A histidine sits in an acidic loop of the DUF6292 domain-containing protein from Amycolatopsis, just ahead of a hydrophobic strand. That loop and strand face an antibody Fv. Every structure and binding outcome here is computed, not measured.

Target: MPFTARPQIGPDLEFSTRLREYVHRVSVAIGVGWESCAVDTSSPATGYIAVDWRLPGHADRDVAVLWDETQGWSVAIETHSGEDLIVVALLGGSLTPDPSAVADFLADVRGGTLAAPGAPVVPLPRPDLTASLDRHAAAPLLS

Starting design: VH: EVQLVESGGGLVQPGGSLRLSCAASGYDSMYTFIHWVRQAPGKGLEWVARVRRFDGKQSYNQKFKGRFTLSVDNSKNTAYLQMNSLRAEDTAVYYCARGDLQWWGQGTLVTVSS VL: DIQMTQSPSSLSASVGDRVTITCRSSQSVLNDKGEYDLHWYQQKPGKAPKLLIYTASNLQSGVPSRFSGSGSGTDFTLTISSLQPEDFATYFCSQYYDGVTTFGQGTKVEIK

Computed backbone of the complex, before any changes:
Amino acid sequence: MPFTARPQIGPDLEFSTRLREYVHRVSVAIGVGWESCAVDTSSPATGYIAVDWRLPGHADRDVAVLWDETQGWSVAIETHSGEDLIVVALLGGSLTPDPSAVADFLADVRGGTLAAPGAPVVPLPRPDLTASLDRHAAAPLLS
Amino acid sequence: EVQLVESGGGLVQPGGSLRLSCAASGYDSMYTFIHWVRQAPGKGLEWVARVRRFDGKQSYNQKFKGRFTLSVDNSKNTAYLQMNSLRAEDTAVYYCARGDLQWWGQGTLVTVSS
Amino acid sequence: DIQMTQSPSSLSASVGDRVTITCRSSQSVLNDKGEYDLHWYQQKPGKAPKLLIYTASNLQSGVPSRFSGSGSGTDFTLTISSLQPEDFATYFCSQYYDGVTTFGQGTKVEIK
């Protein structure tokens, strides 16, 4: 359908909106404002939350909290070149866990507890992922 | 933990082609450059090229310009090195590595011989 | 392109000796953070290289403190303060600039 009177919108915009909302809810749960967040909804979709704390054993490296639609939430350190992010911990399980589950995961990582990942993330087609994100759009913000 | 496993090495005649694979297991290496580094028997290390799965960004050693091409398959967590117009001097162990060359695979041998 | 010249190409030493290997780059590899993108690797026969020192002087985790790196500008040094039996290997410097990595030709450290 390359020649319509208007661009195809709806599913892509809905996905983008829901993902930004979800990443923002997670950022609030971990004590960071949305100014420190970035979302890229190309393929694969990604989320990035910049944090100002450091990890045990990596005090000289900036830390990022990452989400992507293939492996879910993770914690990474920036390499010295600044061109790489090295994943040091992976949450696993759900692609869209409750924001509090992400906060608990980060608390463990910050405490130096390297928990085994949950079950491998099961990738979702975009419509199913959007539906999963809708669950968080309906939930009240948690304290 | 992540392991890097090279495959696709073997014997090929001069002028031939070969495609090497670098597969990661464990955590995804989407956000790091995957590098290829080669070492001819009894010789030093020679950096070949790098690619980042996330955005496909690439850099090459000028020596291999036009003969070697990188690609990625995000669905398989795999990077590829396509080597064309191979010469005897391309005989080497080819390593893949990531994270500013911090983690290395075991290498795969490419032999270019008539 | 940046060229890396290591010296010496090989050396013979005894356990307990202090060993010094030098690396010179054809131009400065100072990055925008004020650090030199100059790294040192150890390689044993049949094995992949192992990172020892990053950014000229930072010791990689798990590397013994007898290894140290120094230098600035274009001249860099790897020092092993008291050589151990497991240190007989080949050592490479590398540099990174604008997406391209270059290795020195290597220095083989042999038992005397």

Numbering is sequential along each chain. Binder residues are marked VH or VL, and unmarked residues are the target's. Each step modifies the incumbent, the best design so far, and is compared with it.

## Step 1: VH F33D, VH F54L

Status of VH F33D with VH F54L: predicted affinity greatly diminished. In the incumbent, VH F33 lies against E83 and hydrogen-bonds through its backbone to D84, while VH F54 rests on T46. The variant has no reliable placement. An aspartate beside these acids may be repelled, though neither substitution is tested alone.

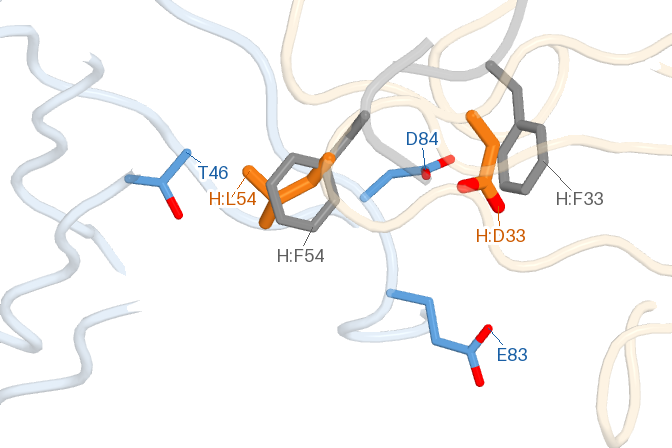
VH F33D and VH F54L near T46, E83 and D84, with old side chains gray, new ones orange and target residues blue. Only one of the repeated predictions is pictured each time, with dashes for its possible hydrogen bonds; some don't hold up in repeat predictions, and the text doesn't count them.

## Step 2: VH F33I, VH G99R

The predicted affinity of the VH F33I, VH G99R variant sinks far below the incumbent's. VH G99 only grazes T79, D84 and I86, and the variant finds no convincing pose. Arginine may not fit there, or isoleucine may poorly replace the ring against E83.

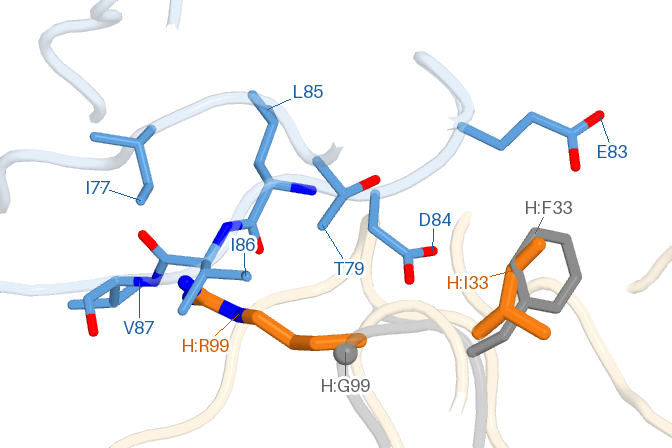
VH F33I and VH G99R, laid onto the earlier design's pose, near T79, E83, D84 and I86.

## Step 3: VH Y31F, VH R50Y

The short version for VH Y31F with VH R50Y: much worse predicted binding. VH Y31, in CDR-H1, contacts L66 and L85, hydrogen-bonds to D68 and pairs backbones with L85. VH R50 forms a salt bridge with E83. The variant cannot be placed confidently, plausibly because both acids lose their partners.

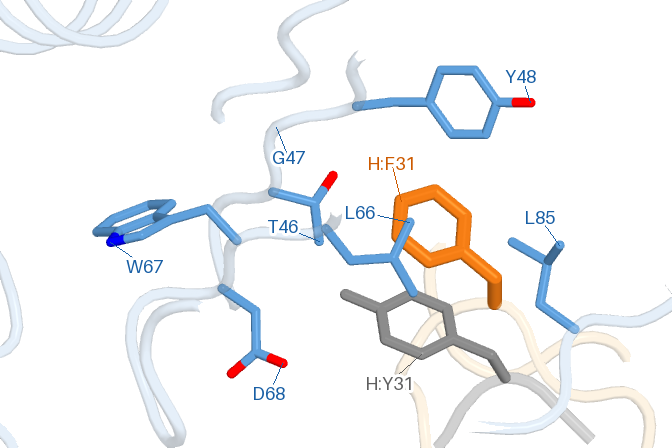
VH Y31F near L66, D68 and L85.

## Step 4: VH G99S

Status of VH G99S: predicted affinity about retained. Like glycine, serine merely brushes D84 and I86. VL N31 gains a hydrogen bond to the H80 backbone and VL Y96 reaches S81, but VH W103 leaves I86. A small side chain seems tolerated without benefit, and the incumbent stays.

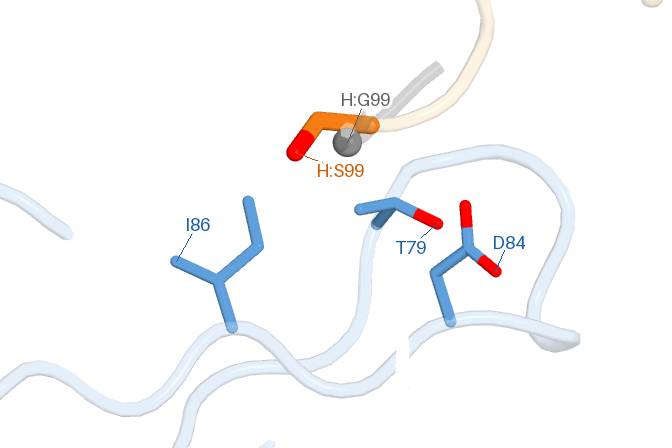
VH G99S near T79, D84 and I86.

## Step 5: VH K57G, VH D100R

With VH K57G and VH D100R, affinity is expected to fall far below the incumbent's. VH K57 hardly reaches E83, whereas VH D100, in CDR-H3, hydrogen-bonds to T79, H80, S81 and D84. No dependable pose emerges. Although arginine removes a like charge near D84, it may be too long for this network; the glycine's share is unknown.

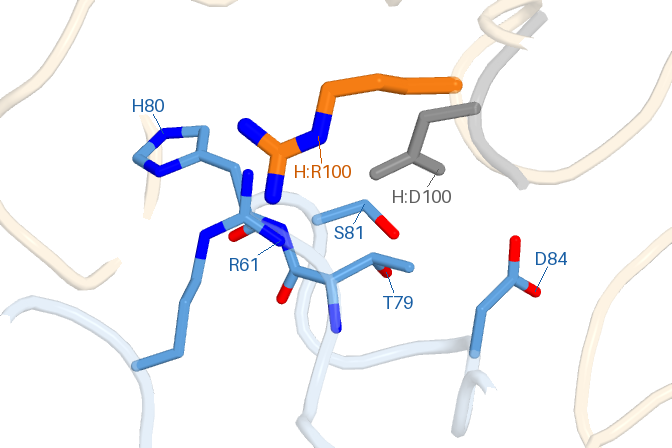
VH D100R, laid onto the earlier design's pose, near R61, T79, H80, S81 and D84.

## Step 6: VH F54K, VL Y96F

The short version for VH F54K with VL Y96F: better predicted binding. VH K54 keeps the ring's contact with T46 and adds a salt bridge to D40 and hydrogen bonds to S42 and the P44 backbone. VL F96 gives up the hydrogen bond to E83 and lies against S81 and E83 instead. VH R52 loses its bond to the E83 backbone. Lysine appears to suit its polar surroundings, but either substitution could supply the gain. Both carry forward.

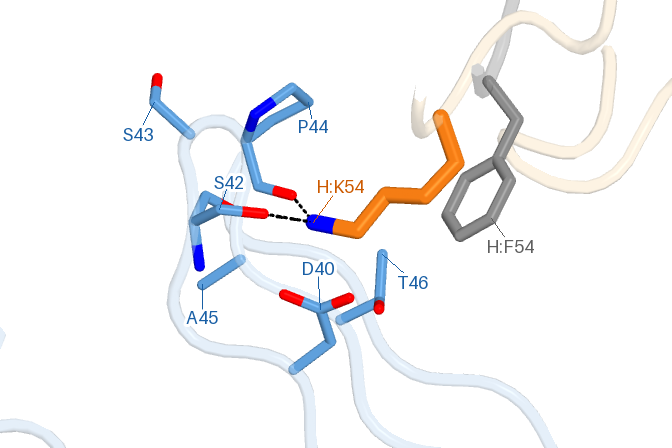
VH F54K near D40, S42, P44 and T46.

## Step 7: VH F33Y, VH Q102D

Status of VH F33Y with VH Q102D: predicted affinity improved. VH Y33 preserves the E83 contact and the backbone bond to D84, and now also leans on D84. VH Q102 skims R61 and I86, while VH D102 makes no lasting contact. VH D100 gains a salt bridge with R61 but loses its bond to the S81 backbone, and VH R52 regains the E83 backbone. The benefit may be partly indirect. Both substitutions enter the incumbent.

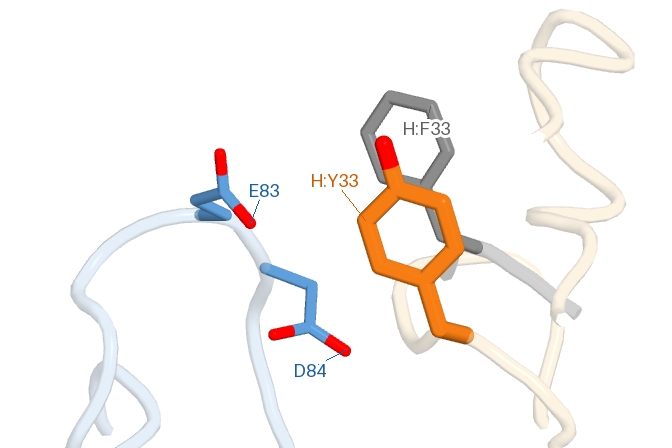
VH F33Y beside E83 and D84.

## Step 8: VH Y31W, VH R98L

The modelled affinity of the VH Y31W, VH R98L variant drops below the incumbent's. VH W31 keeps the backbone pairing with L85 but loses the hydrogen bond to D68 and the contact with V87. VH position 98 only grazes I86 before and after. The pose shifts, and VH Y27 slides from V87, A89 and L90 toward I86. The larger ring may be responsible, though it is not isolated.

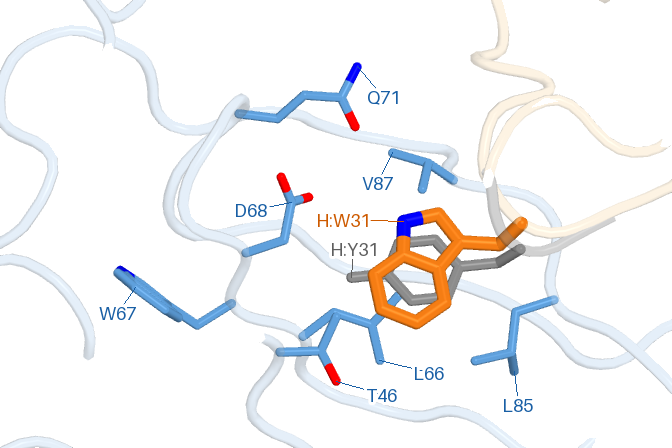
VH Y31W near L66, D68, L85 and V87.

## Step 9: VH Y27F, VH D100S

The short version for VH Y27F with VH D100S: binding is predicted to be far weaker. VH Y27 lies along V87 to L90 and hydrogen-bonds to the V88 backbone, while VH D100 bridges to R61 and bonds to the H80 backbone. The variant has no trustworthy pose. Losing the hydroxyl, the charge or both could explain this.

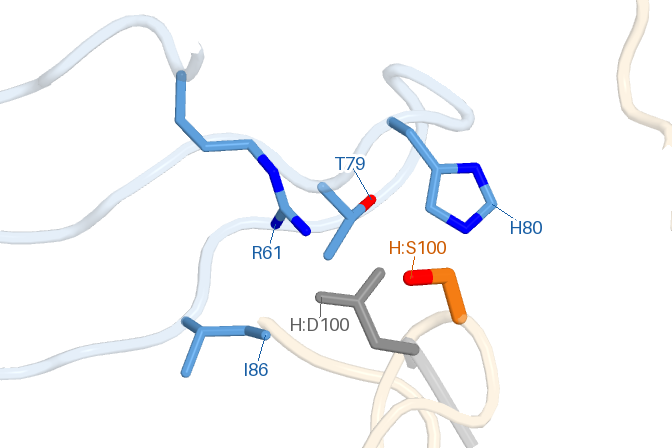
VH D100S near R61, T79, H80 and I86.

## Step 10: VH D28W, VL F96M

Status of VH D28W with VL F96M: predicted affinity sharply diminished. VH D28 touches Q71 and bonds to it through the backbone, despite a like charge nearby at D68. VL F96 covers S81 and E83. The complex cannot be modelled confidently. Tryptophan may crowd Q71, or flexible methionine may support the loop less well than a ring.

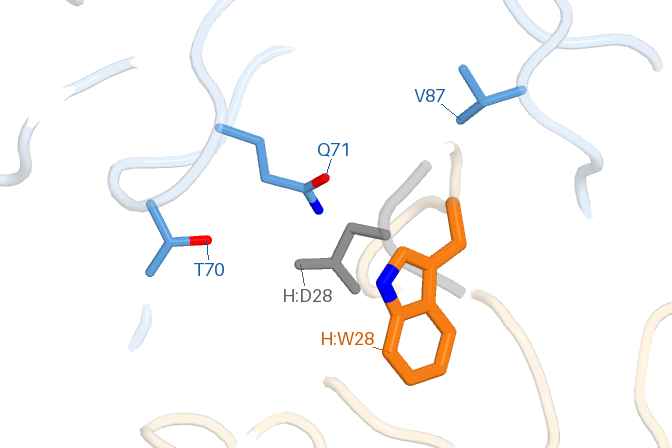
VH D28W near T70, Q71 and V87.

## Step 11: VH Y31F

The VH Y31F variant's computed affinity sinks below the incumbent's. Phenylalanine still meets T46, L66 and L85, but the D68 hydrogen bond, the V87 contact and the backbone pairing with L85 disappear. Only a hydroxyl is removed, which suggests that it holds the ring and its backbone in position.

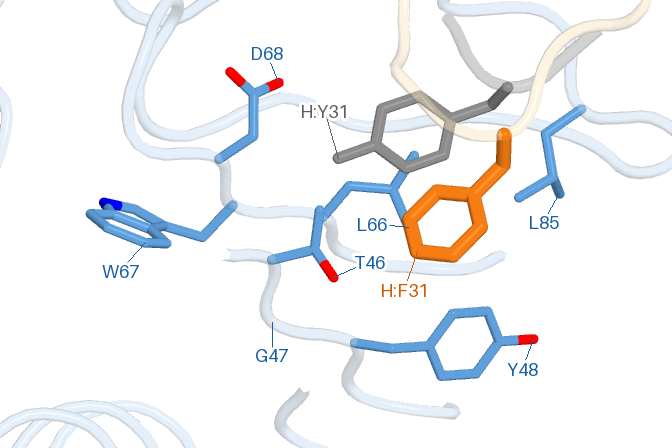
VH Y31F near T46, L66, D68 and L85.

## Step 12: VH Y31N

The short version for VH Y31N: much worse predicted binding. Asparagine retains only the contact with L85. New interactions, including a salt bridge from VH D102 to R61, do not compensate. The drop exceeds phenylalanine's, suggesting that the ring matters as well as the hydroxyl: a short polar side chain neither covers L66 nor reaches D68.

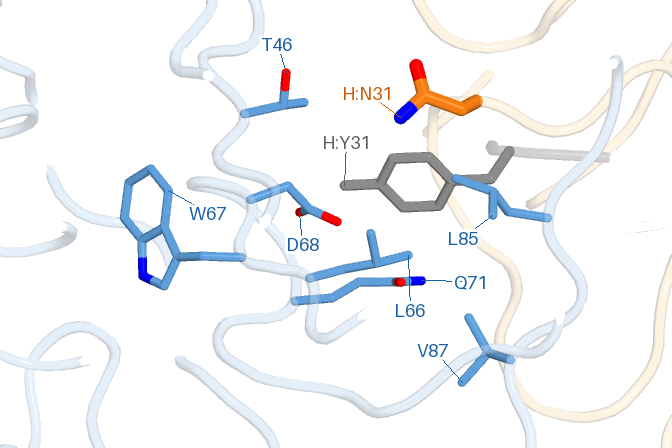
VH Y31N near L66, D68, L85 and V87.

## Step 13: VL D37L

Status of VL D37L: predicted affinity improved. The aspartate, in CDR-L1, scarcely meets H80 and S81, whereas leucine settles against both. Nonpolar contact in place of a charge near an acidic loop plausibly explains the gain. It comes despite VL K33 losing a salt bridge with E78 and approaching the like-charged R54. This variant becomes the incumbent.

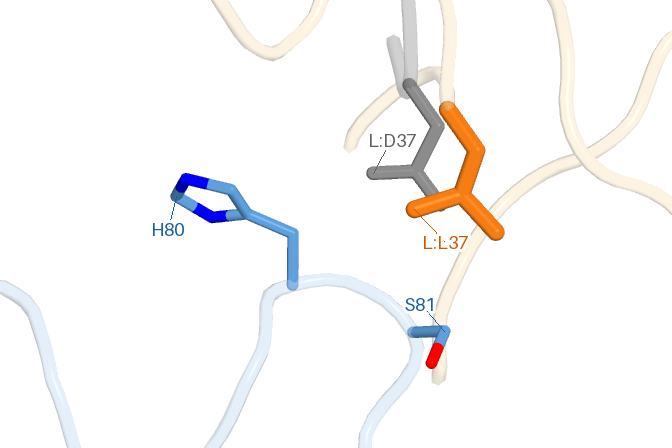
VL D37L beside H80 and S81.

## Step 14: VH D28S, VH Y31F

With VH D28S and VH Y31F, affinity is expected to fall far below the incumbent's. VH S28 removes the like charge near D68 and trades packing against Q71 for a backbone hydrogen bond. VH F31 again loses D68, V87 and the backbone pairing with L85. The disruption appears to spread, as VH T32 loses its bond to D84 and VL Y54 its bond to D60.

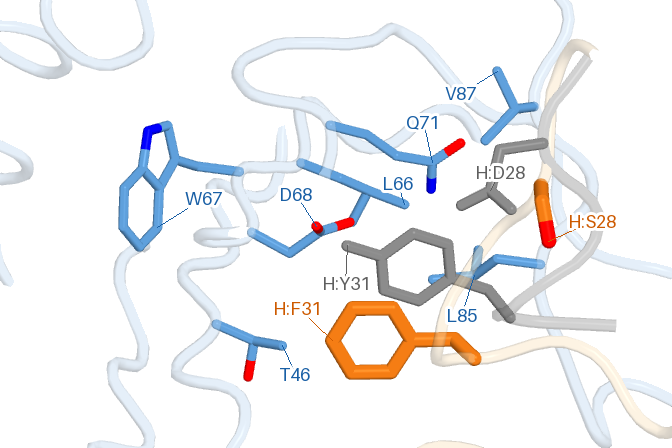
VH Y31F and VH D28S near L66, D68, Q71 and L85.

## Step 15: VH Y31F

The short version for VH Y31F on this incumbent: worse predicted binding. The ring picks up T46 and Y48 but gives up V87 and the hydrogen bonds to D68 and L85. VH T32 also unpairs from L85, and VH D100 loses its salt bridge with R61. The decline is milder than in step 14, implying that VH D28S adds a cost there, which its own contacts do not readily explain.

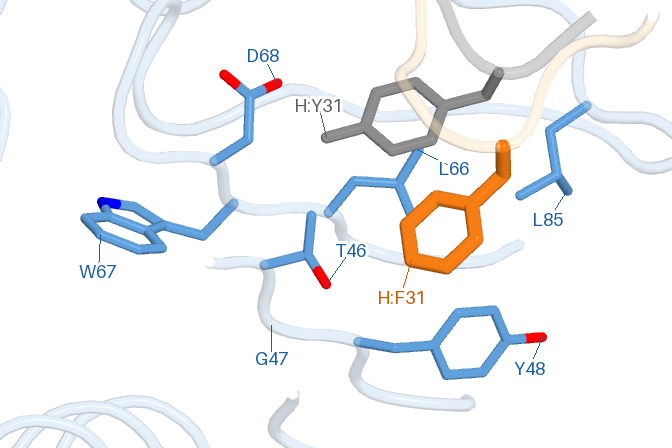
VH Y31F near T46, Y48, L66, D68 and L85.

## What the target asks of a binder

The best design comes from step 13 and carries VH F33Y, VH F54K, VH Q102D, VL D37L and VL Y96F. It has a confidently modelled interface and far better predicted binding than the start.

Final design: VH: EVQLVESGGGLVQPGGSLRLSCAASGYDSMYTYIHWVRQAPGKGLEWVARVRRKDGKQSYNQKFKGRFTLSVDNSKNTAYLQMNSLRAEDTAVYYCARGDLDWWGQGTLVTVSS VL: DIQMTQSPSSLSASVGDRVTITCRSSQSVLNDKGEYLLHWYQQKPGKAPKLLIYTASNLQSGVPSRFSGSGSGTDFTLTISSLQPEDFATYFCSQFYDGVTTFGQGTKVEIK

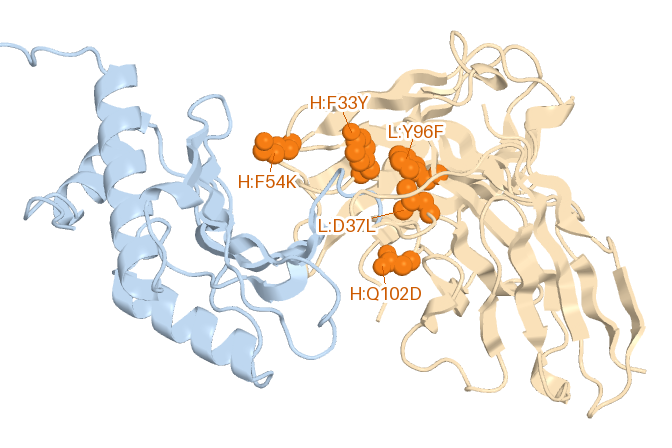
The final complex, with the target pale blue, the binder pale orange and side chains that differ from the start as orange spheres.

The predictions most clearly favor tyrosine at VH 31, with its ring against L66, L85 and V87, its hydroxyl on D68 and its backbone paired with L85. Phenylalanine and asparagine each fare worse alone. They also favor leucine over aspartate at VL 37, against H80 and S81.

Evidence from paired substitutions is less certain. It favors aromatic rings at VH 33 and VL 96 along the S81 to D84 loop, arginine at VH 50 for E83, aspartate at VH 100 between R61 and H80, and tyrosine at VH 27 on the hydrophobic strand. VH K54 and VH D102 each arrive with a predicted gain, but neither makes steady target contact in the final model.

The predictions argue for keeping VH D28 and a small residue at VH 99. They argue against acid at VH 33, bulk at VH 28 or VH 100, and losing the partners of D68 and R61.